Scientist: The starting design is a 90-residue minibinder against a transcriptional regulator from Actinomycetes.

The target: MAADEPRPAPPGAGYAANRPYFVADTLDDLHGPTSGVVHLDARLDWSGEPVYDLDDPIELAYLYEVVLREGSRHEEFARWLDRPTLIRLWPTLFLPARVRALWERTFPVLAHEAPRTAAAG

The starting binder: MSRKEKYEKYREGLKQMAKELEQGKLKFSRKERARIIQNIKIFFLDLFGLSFEDFNAKNYPSLKDFIIDFLKYVEEFKKENPEYFKELLQ

The predicted pose of the binder on its target:
């Protein structure tokens, strides 16, 4: 929709904000790992260390943030994300506004599970 | 809080973080650094619509150096594109 498009970037900007973002086909297929140490595909990892300890809340959240931003296929989301975990973490994830809007529009359960929004401020 | 106030407050907070990193008052793991860098970029992506892809954790093992270089780049970019940022931050 034209109303959802970002403003055109000025010349000389880095990667433009209009890069595509993707969403899973369904949350019902999301049965990814919930604990232990996992090895994220190097293509998806932006930390330079593709090994994640899911028992560390910071590493778990960052894995979800990276997969949500960089995933391009349903199979990638299904490989790494777990539905109950995604719903629980969702209000705490640092995501581009376009990613958050896309997933919430597609899966309204994510918007309804936000325990603290602007009211906490 | 207006968009301009959010931008100015956030920029000042980043300057303070860089000062504390220089003084050794803050220490972050590699994953914490990567997440902080990405969170900073998301703030500016949402505010300016720009991703600044050359600024990432792989290129910046020092969070302090990232903050210094990133803020300098943003200020130079603002100076070169004043109409774009004035409209966004009004």
């Amino acid at each position: 929709m034209a109303a959802d498009e970002p403003r055109p970037a000025p010349p000389g900007a880095g990667y433009a904000a209009n890069r595509p973002y993707f969403v899973a086909d369904t949350l019902d297929d999301l049965h990814g790992p919930t604990s232990g140490v996992v090895h994220l595909d190097a293509r998806l990892d932006w930390s330079g260390e593709p090994v994640y300890d899911l028992d560390d809340p910071i590493e778990l959240a960052y894995l979800y943030e990276v997969v949500l931003r960089e995933g391009s296929r349903h199979e990638e989301f299904a490989r790494w994300l777990d539905r109950p975990t995604l719903i629980r973490l969702w209000p705490t994830l640092f995501l581009p506004a376009r990613v958050r809007a896309l997933w919430e529009r597609t899966f309204p359960v994510l918007a309804h599970e936000a325990p603290r929004t602007a009211a906490a401020g | 809080m207006s968009r301009k106030e959010k931008y100015e407050k956030y920029r000042e907070g980043l300057k303070q973080m860089a000062k504390e990193l220089e003084q050794g008052k803050l220490k972050f793991s590699r994953k914490e650094r990567a997440r902080i860098i990405q969170n900073i970029k998301i703030f500016f992506l949402d505010l300016f619509g720009l991703s600044f892809e050359d600024f990432n954790a792989k290129n910046y093992p020092s969070l302090k150096d990232f903050i210094i270089d990133f803020l300098k780049y943003v200020e130079e970019f603002k100076k070169e594109n004043p109409e774009y940022f004035k409209e966004l931050l009004q």

How does it sit?

Colleague: The structures and binding effects here are all computational predictions, not experimental measurements. The binder's second helix supplies much of the interface. Its K31 and R35 form salt bridges with target E49 and E65, respectively, and both lie against target Y62. Further along, binder I42, L45 and D46 meet the target's L95 to A97 stretch, while binder F77, N81 and Y84 gather around target P10, in a proline-rich loop. Each candidate is built on the best design so far, the template.

Scientist: What do D46S in helix 2 and K58R in a loop do to binding?

Colleague: Predicted binding becomes far weaker, so neither is kept. In the template, D46 hydrogen-bonds to the backbone of target A97, and K58 touches target G48. Losing that bond may matter, but the candidate cannot be placed reliably, and the two effects cannot be separated.

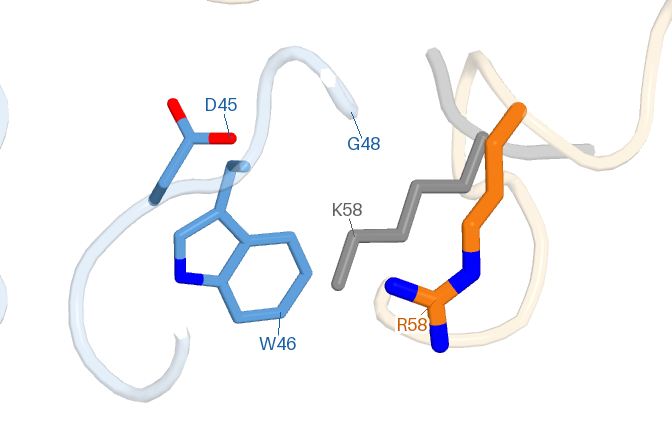
K58R near target D45, W46 and G48, with the candidate laid onto the template's pose, the old side chain gray, the new one orange and target residues blue. These views use one predicted model apiece and draw its polar contacts as dashes; the text counts only contacts that most of the models share.

Scientist: With N39S in helix 2, how does the binder compare with the template?

Colleague: It is predicted to bind better and becomes the template. Asparagine and serine both rest against target F94. The smaller side chain may fit more easily beside the ring, though the contacts alone don't explain the gain.

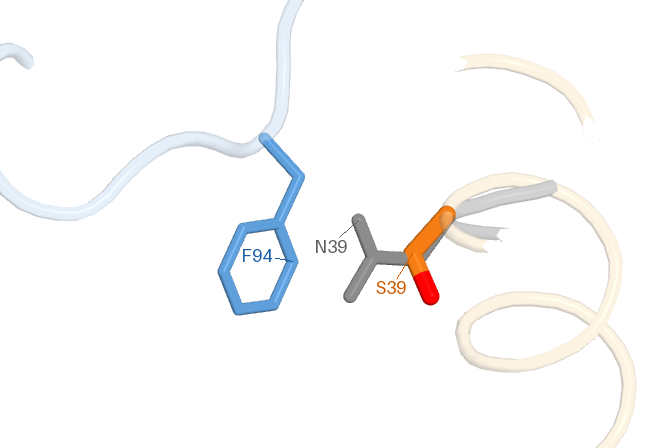
N39S beside target F94.

Scientist: Are Q38T in helix 2 and G49V in the following loop bad news?

Colleague: Yes, modelled binding suffers, and both are dropped. Q38 lies against target R69, which threonine only grazes. Valine makes firmer contact with target A17 than glycine does, but may restrict the loop's backbone. Either mutation could be responsible.

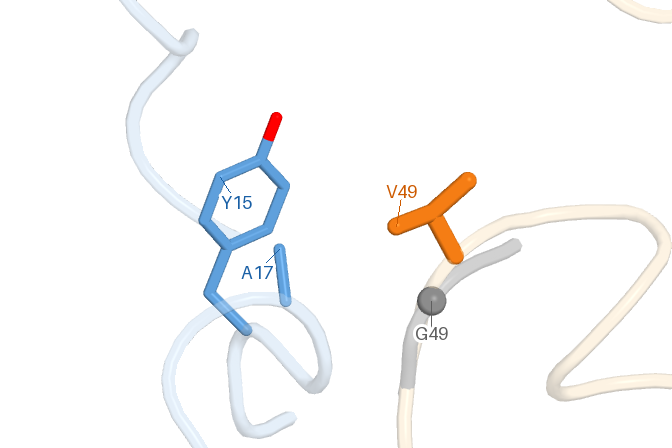
G49V with target Y15 and A17.

Scientist: What follows from E32D in helix 2 and Y84W in helix 4?

Colleague: Much weaker predicted binding, so the template stays. Binder position 32 still touches target I58, but tryptophan loses the tyrosine's contact with target P10. Aromatic rings often stack well on proline, and this larger one may not fit, though it isn't tested alone.

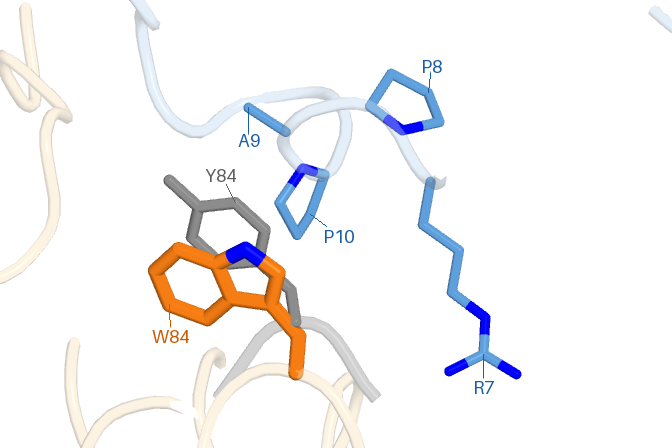
Y84W beside target R7 through P10.

Scientist: How does R35M, in helix 2, measure up?

Colleague: It is predicted to bind far worse and is discarded. Arginine lies against target Y62 and F94 while pairing with target E65. Methionine is long but uncharged, and no reliable binding arrangement emerges, which suggests the salt bridge matters.

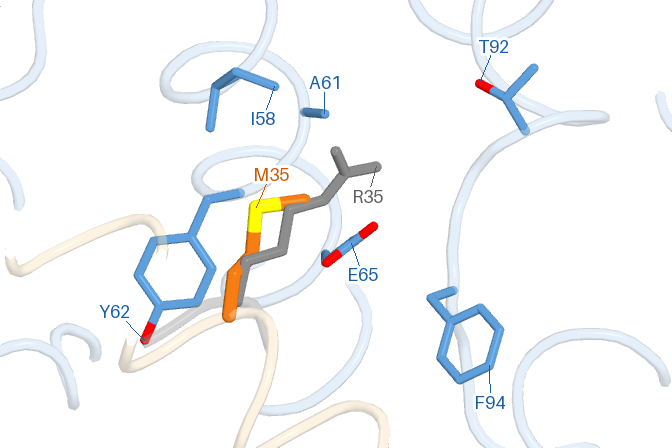
R35M among target Y62, E65 and F94.

Scientist: Do E32L in helix 2 and L50E in the next loop hurt?

Colleague: Yes, computed binding falls sharply, and neither stays. L32 keeps the contact with target I58, but E50 loses leucine's contact with target A9. The binder shifts, and its Y84 leaves target P10. A charge beside that nonpolar stretch is a plausible cause.

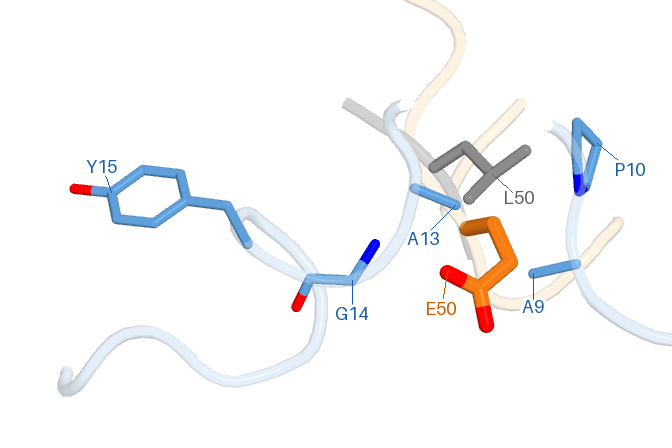
L50E near target A9, P10 and A13.

Scientist: What is the effect of F77L in helix 3 with N81Y in the adjoining loop?

Colleague: Predicted binding strengthens, and both join S39 in the template. Where asparagine touches target P10, tyrosine spreads along target P8, A9, P10 and P11. L77 gives up phenylalanine's contact with target P10, but binder F85 gains one, and binder Y84 reaches target A13. A broad ring plausibly suits these prolines, though the gain belongs to the pair.

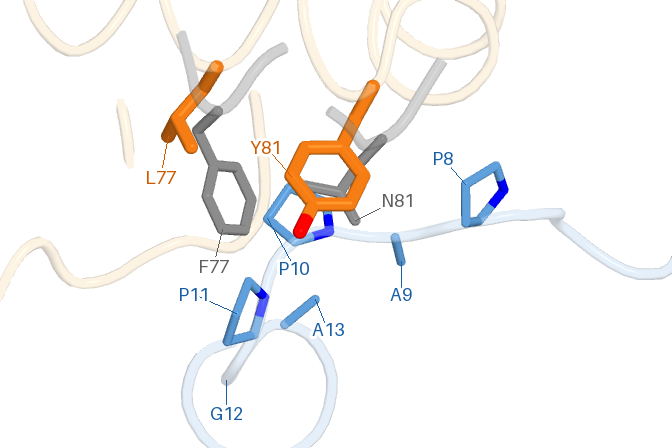
N81Y and F77L along target P8 through A13.

Scientist: How does a candidate with D46L and, in helix 4, F85Y compare?

Colleague: It is expected to bind far worse, so both are rejected. In the template, D46 meets target P96 and A97, and F85 meets target P10. Leucine's side chain cannot replace aspartate's hydrogen bond, but without a dependable pose that explanation is tentative.

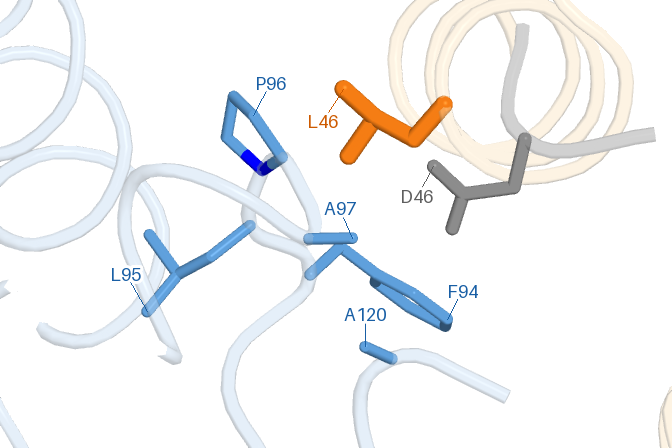
D46L near target L95, P96 and A97.

Scientist: Is E32S with the loop mutation E53M bad news?

Colleague: No, the prediction is about neutral, and the template stays. Serine largely withdraws from target I58, while methionine finds target W46, where E53 has no steady partner. These changes may offset each other, or both may matter little.

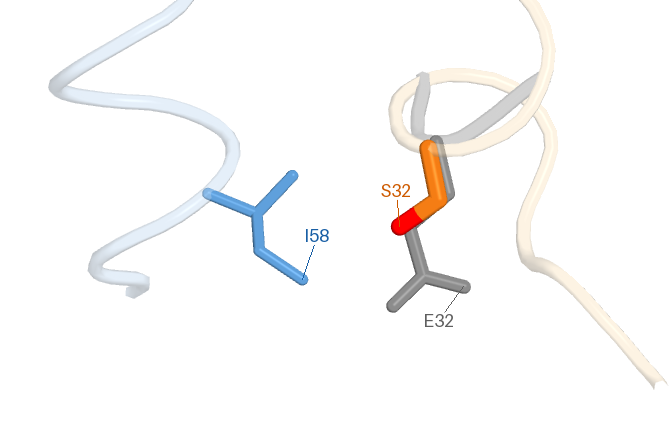
E32S beside target I58.

Scientist: What do R35V and K58H do together?

Colleague: Modelled binding becomes far weaker, and neither is kept. Valine retains target Y62 but loses target F94, the E65 salt bridge and a hydrogen bond to the T92 backbone. Histidine loses lysine's contacts with target W46 and G48. Both losses could contribute.

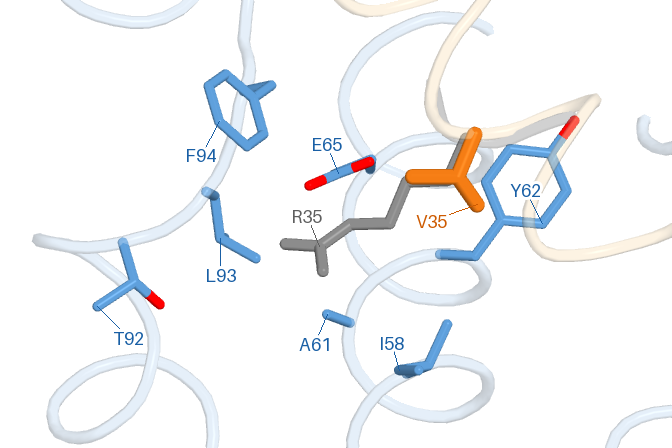
R35V among target Y62, E65, T92 and F94.

Scientist: And how does R35S alone compare?

Colleague: Far worse in the prediction, so arginine stays. Serine holds none of its contacts steadily, presumably because it is too short to reach the target's aromatic rings and has no charge for target E65.

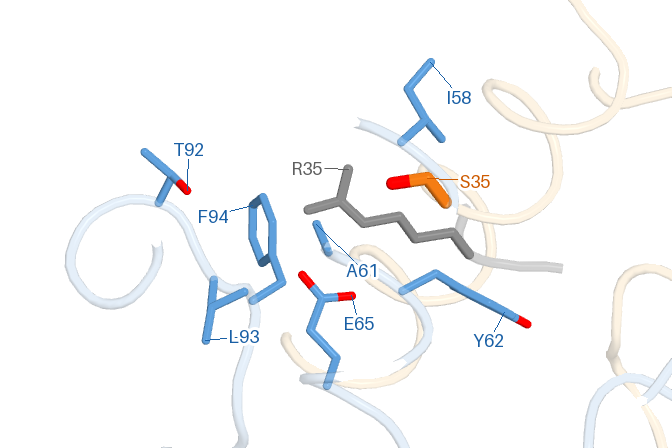
R35S with target Y62, E65 and F94.

Scientist: Is L45I, in helix 2, a problem?

Colleague: Yes, predicted binding drops, and leucine remains. Leucine touches both target A16 and P96, whereas isoleucine meets target Y15. Branching nearer the backbone may stop it from bridging the two segments, and new backbone hydrogen bonds from binder G49 apparently don't compensate.

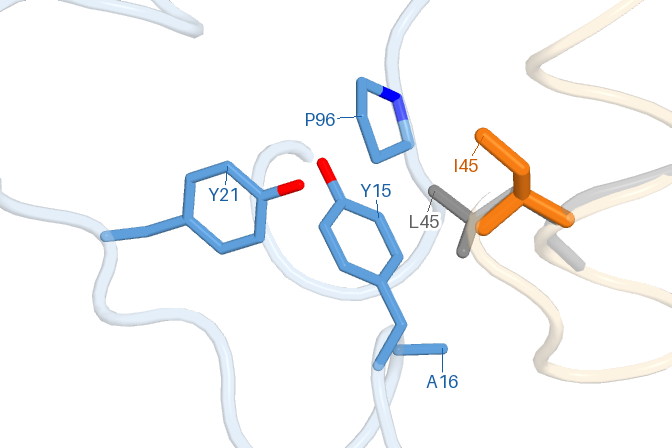
L45I near target Y15, A16 and P96.

Scientist: What consequence does Q38S have?

Colleague: Essentially none for predicted binding, so it isn't adopted. Glutamine rests against target R69, and serine hydrogen-bonds to it. One polar side chain seems to serve about as well as the other.

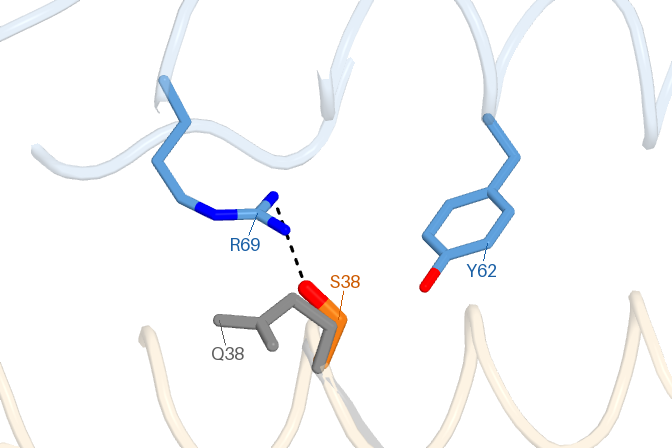
Q38S beside target Y62 and R69.

Scientist: Following R35E and, in helix 4, E87P, how does the binder compare?

Colleague: It is computed to bind far worse, and the template holds. There is no trustworthy pose, but glutamate would replace the salt bridge with a like charge facing target E65. Binder E87 has no steady contact to lose, though proline could disturb its helix.

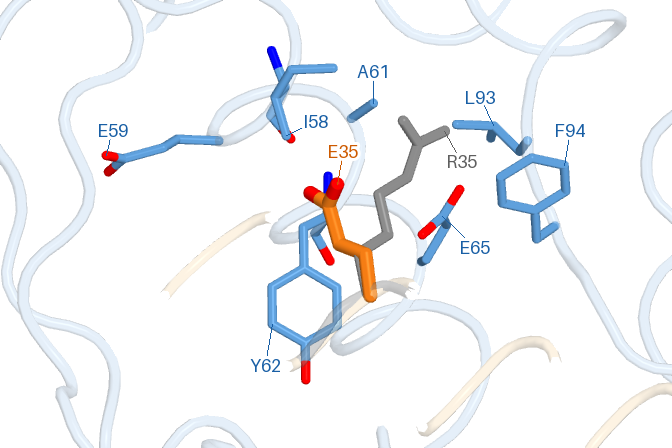
R35E near target Y62, E65 and F94, with the candidate laid onto the template's pose.

Scientist: Frankly, is Y81E bad news?

Colleague: Yes, predicted binding suffers greatly, so tyrosine stays. Of the target's P8 to P11 stretch, glutamate keeps only P10, and binder Y84 loses target A9 and A13. This single mutation supports the idea that the ring helps seat that loop.

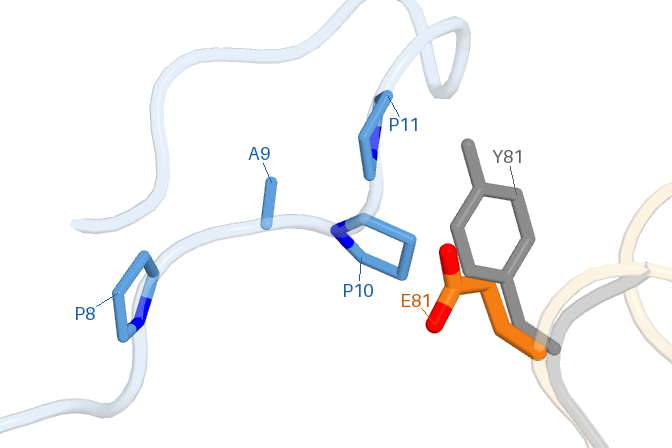
Y81E along target P8 through P11.

Scientist: What happens with K58A and Y84L?

Colleague: Expected binding becomes much weaker, and both are dropped. Alanine only brushes lysine's partners, target W46 and G48. Leucine hardly reaches target P10, where tyrosine covers target A9, P10 and A13. Both smaller side chains give up packing, so either may be costly.

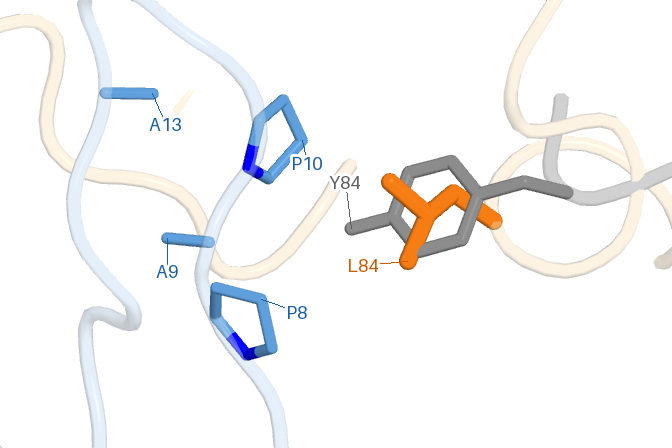
Y84L near target A9, P10 and A13.

Scientist: How does D46I fare against the template?

Colleague: It is predicted to bind far worse and is set aside. The candidate has no reliable placement, but this time position 46 changes alone. Isoleucine offers bulk without aspartate's hydrogen bond to the target A97 backbone, and the serine and leucine candidates also fit a need for that polar reach.

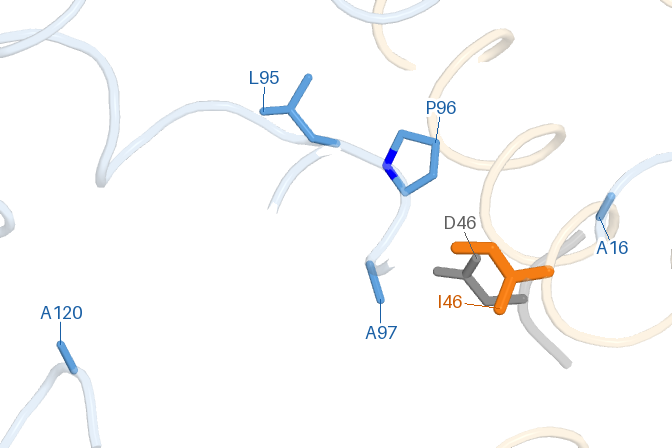
D46I beside target L95, P96 and A97.

Scientist: Does R35Y do any harm?

Colleague: Yes, modelled binding falls steeply, so it isn't kept. Tyrosine touches target Y62 and hydrogen-bonds to target Y52, but the salt bridge disappears, and binder K31, E32 and A34 lose contacts. The new bond seems a poor substitute for arginine's charge and shape.

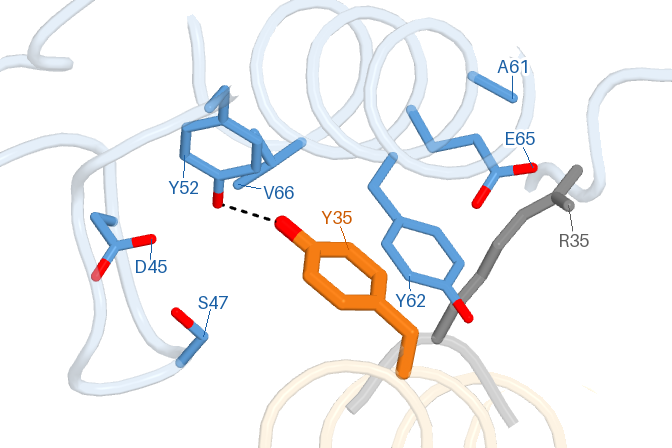
R35Y among target Y52, Y62 and E65.

Scientist: What does E83D, in helix 4, do?

Colleague: Predicted binding is about unchanged, and the template stays. Aspartate settles against target R7, which glutamate only skims. Binder E87 gains a salt bridge to that arginine while binder R30 loses one to target E49, perhaps an even trade.

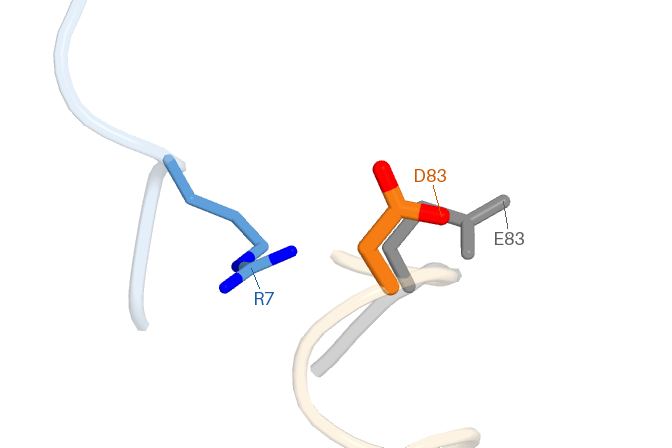
E83D beside target R7.

Scientist: Which design is best overall?

Colleague: The one carrying N39S, F77L and N81Y. It is predicted to bind far better than the start, with a confidently modelled interface.

Its sequence: MSRKEKYEKYREGLKQMAKELEQGKLKFSRKERARIIQSIKIFFLDLFGLSFEDFNAKNYPSLKDFIIDFLKYVEELKKEYPEYFKELLQ

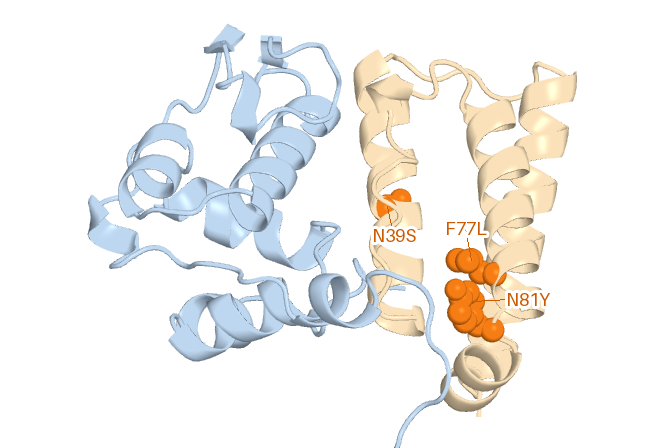
The final complex, with the target pale blue, the binder pale orange and the side chains changed by N39S, F77L and N81Y as orange spheres.

Scientist: So what does this target want from a binder?

Colleague: The predictions favor a helix with well-placed charges: binder R35 reaching target E65 alongside the target's Y62 and F94, and binder D46 bonding to the target A97 backbone. Between them, they prefer serine to asparagine at 39 and leucine to isoleucine at 45. Binder K31 adds a salt bridge and I42 nonpolar packing, though neither is varied. Against the target's proline-rich loop, they favor tyrosine at binder 81, and probably at 84, which changes only in pairs.

Binder positions 32, 38, 53 and 83 look more tolerant, at least of some substitutions. The predictions argue against replacing R35 or D46, putting glutamate at 81 and, less certainly, charging position 50 or shortening K58.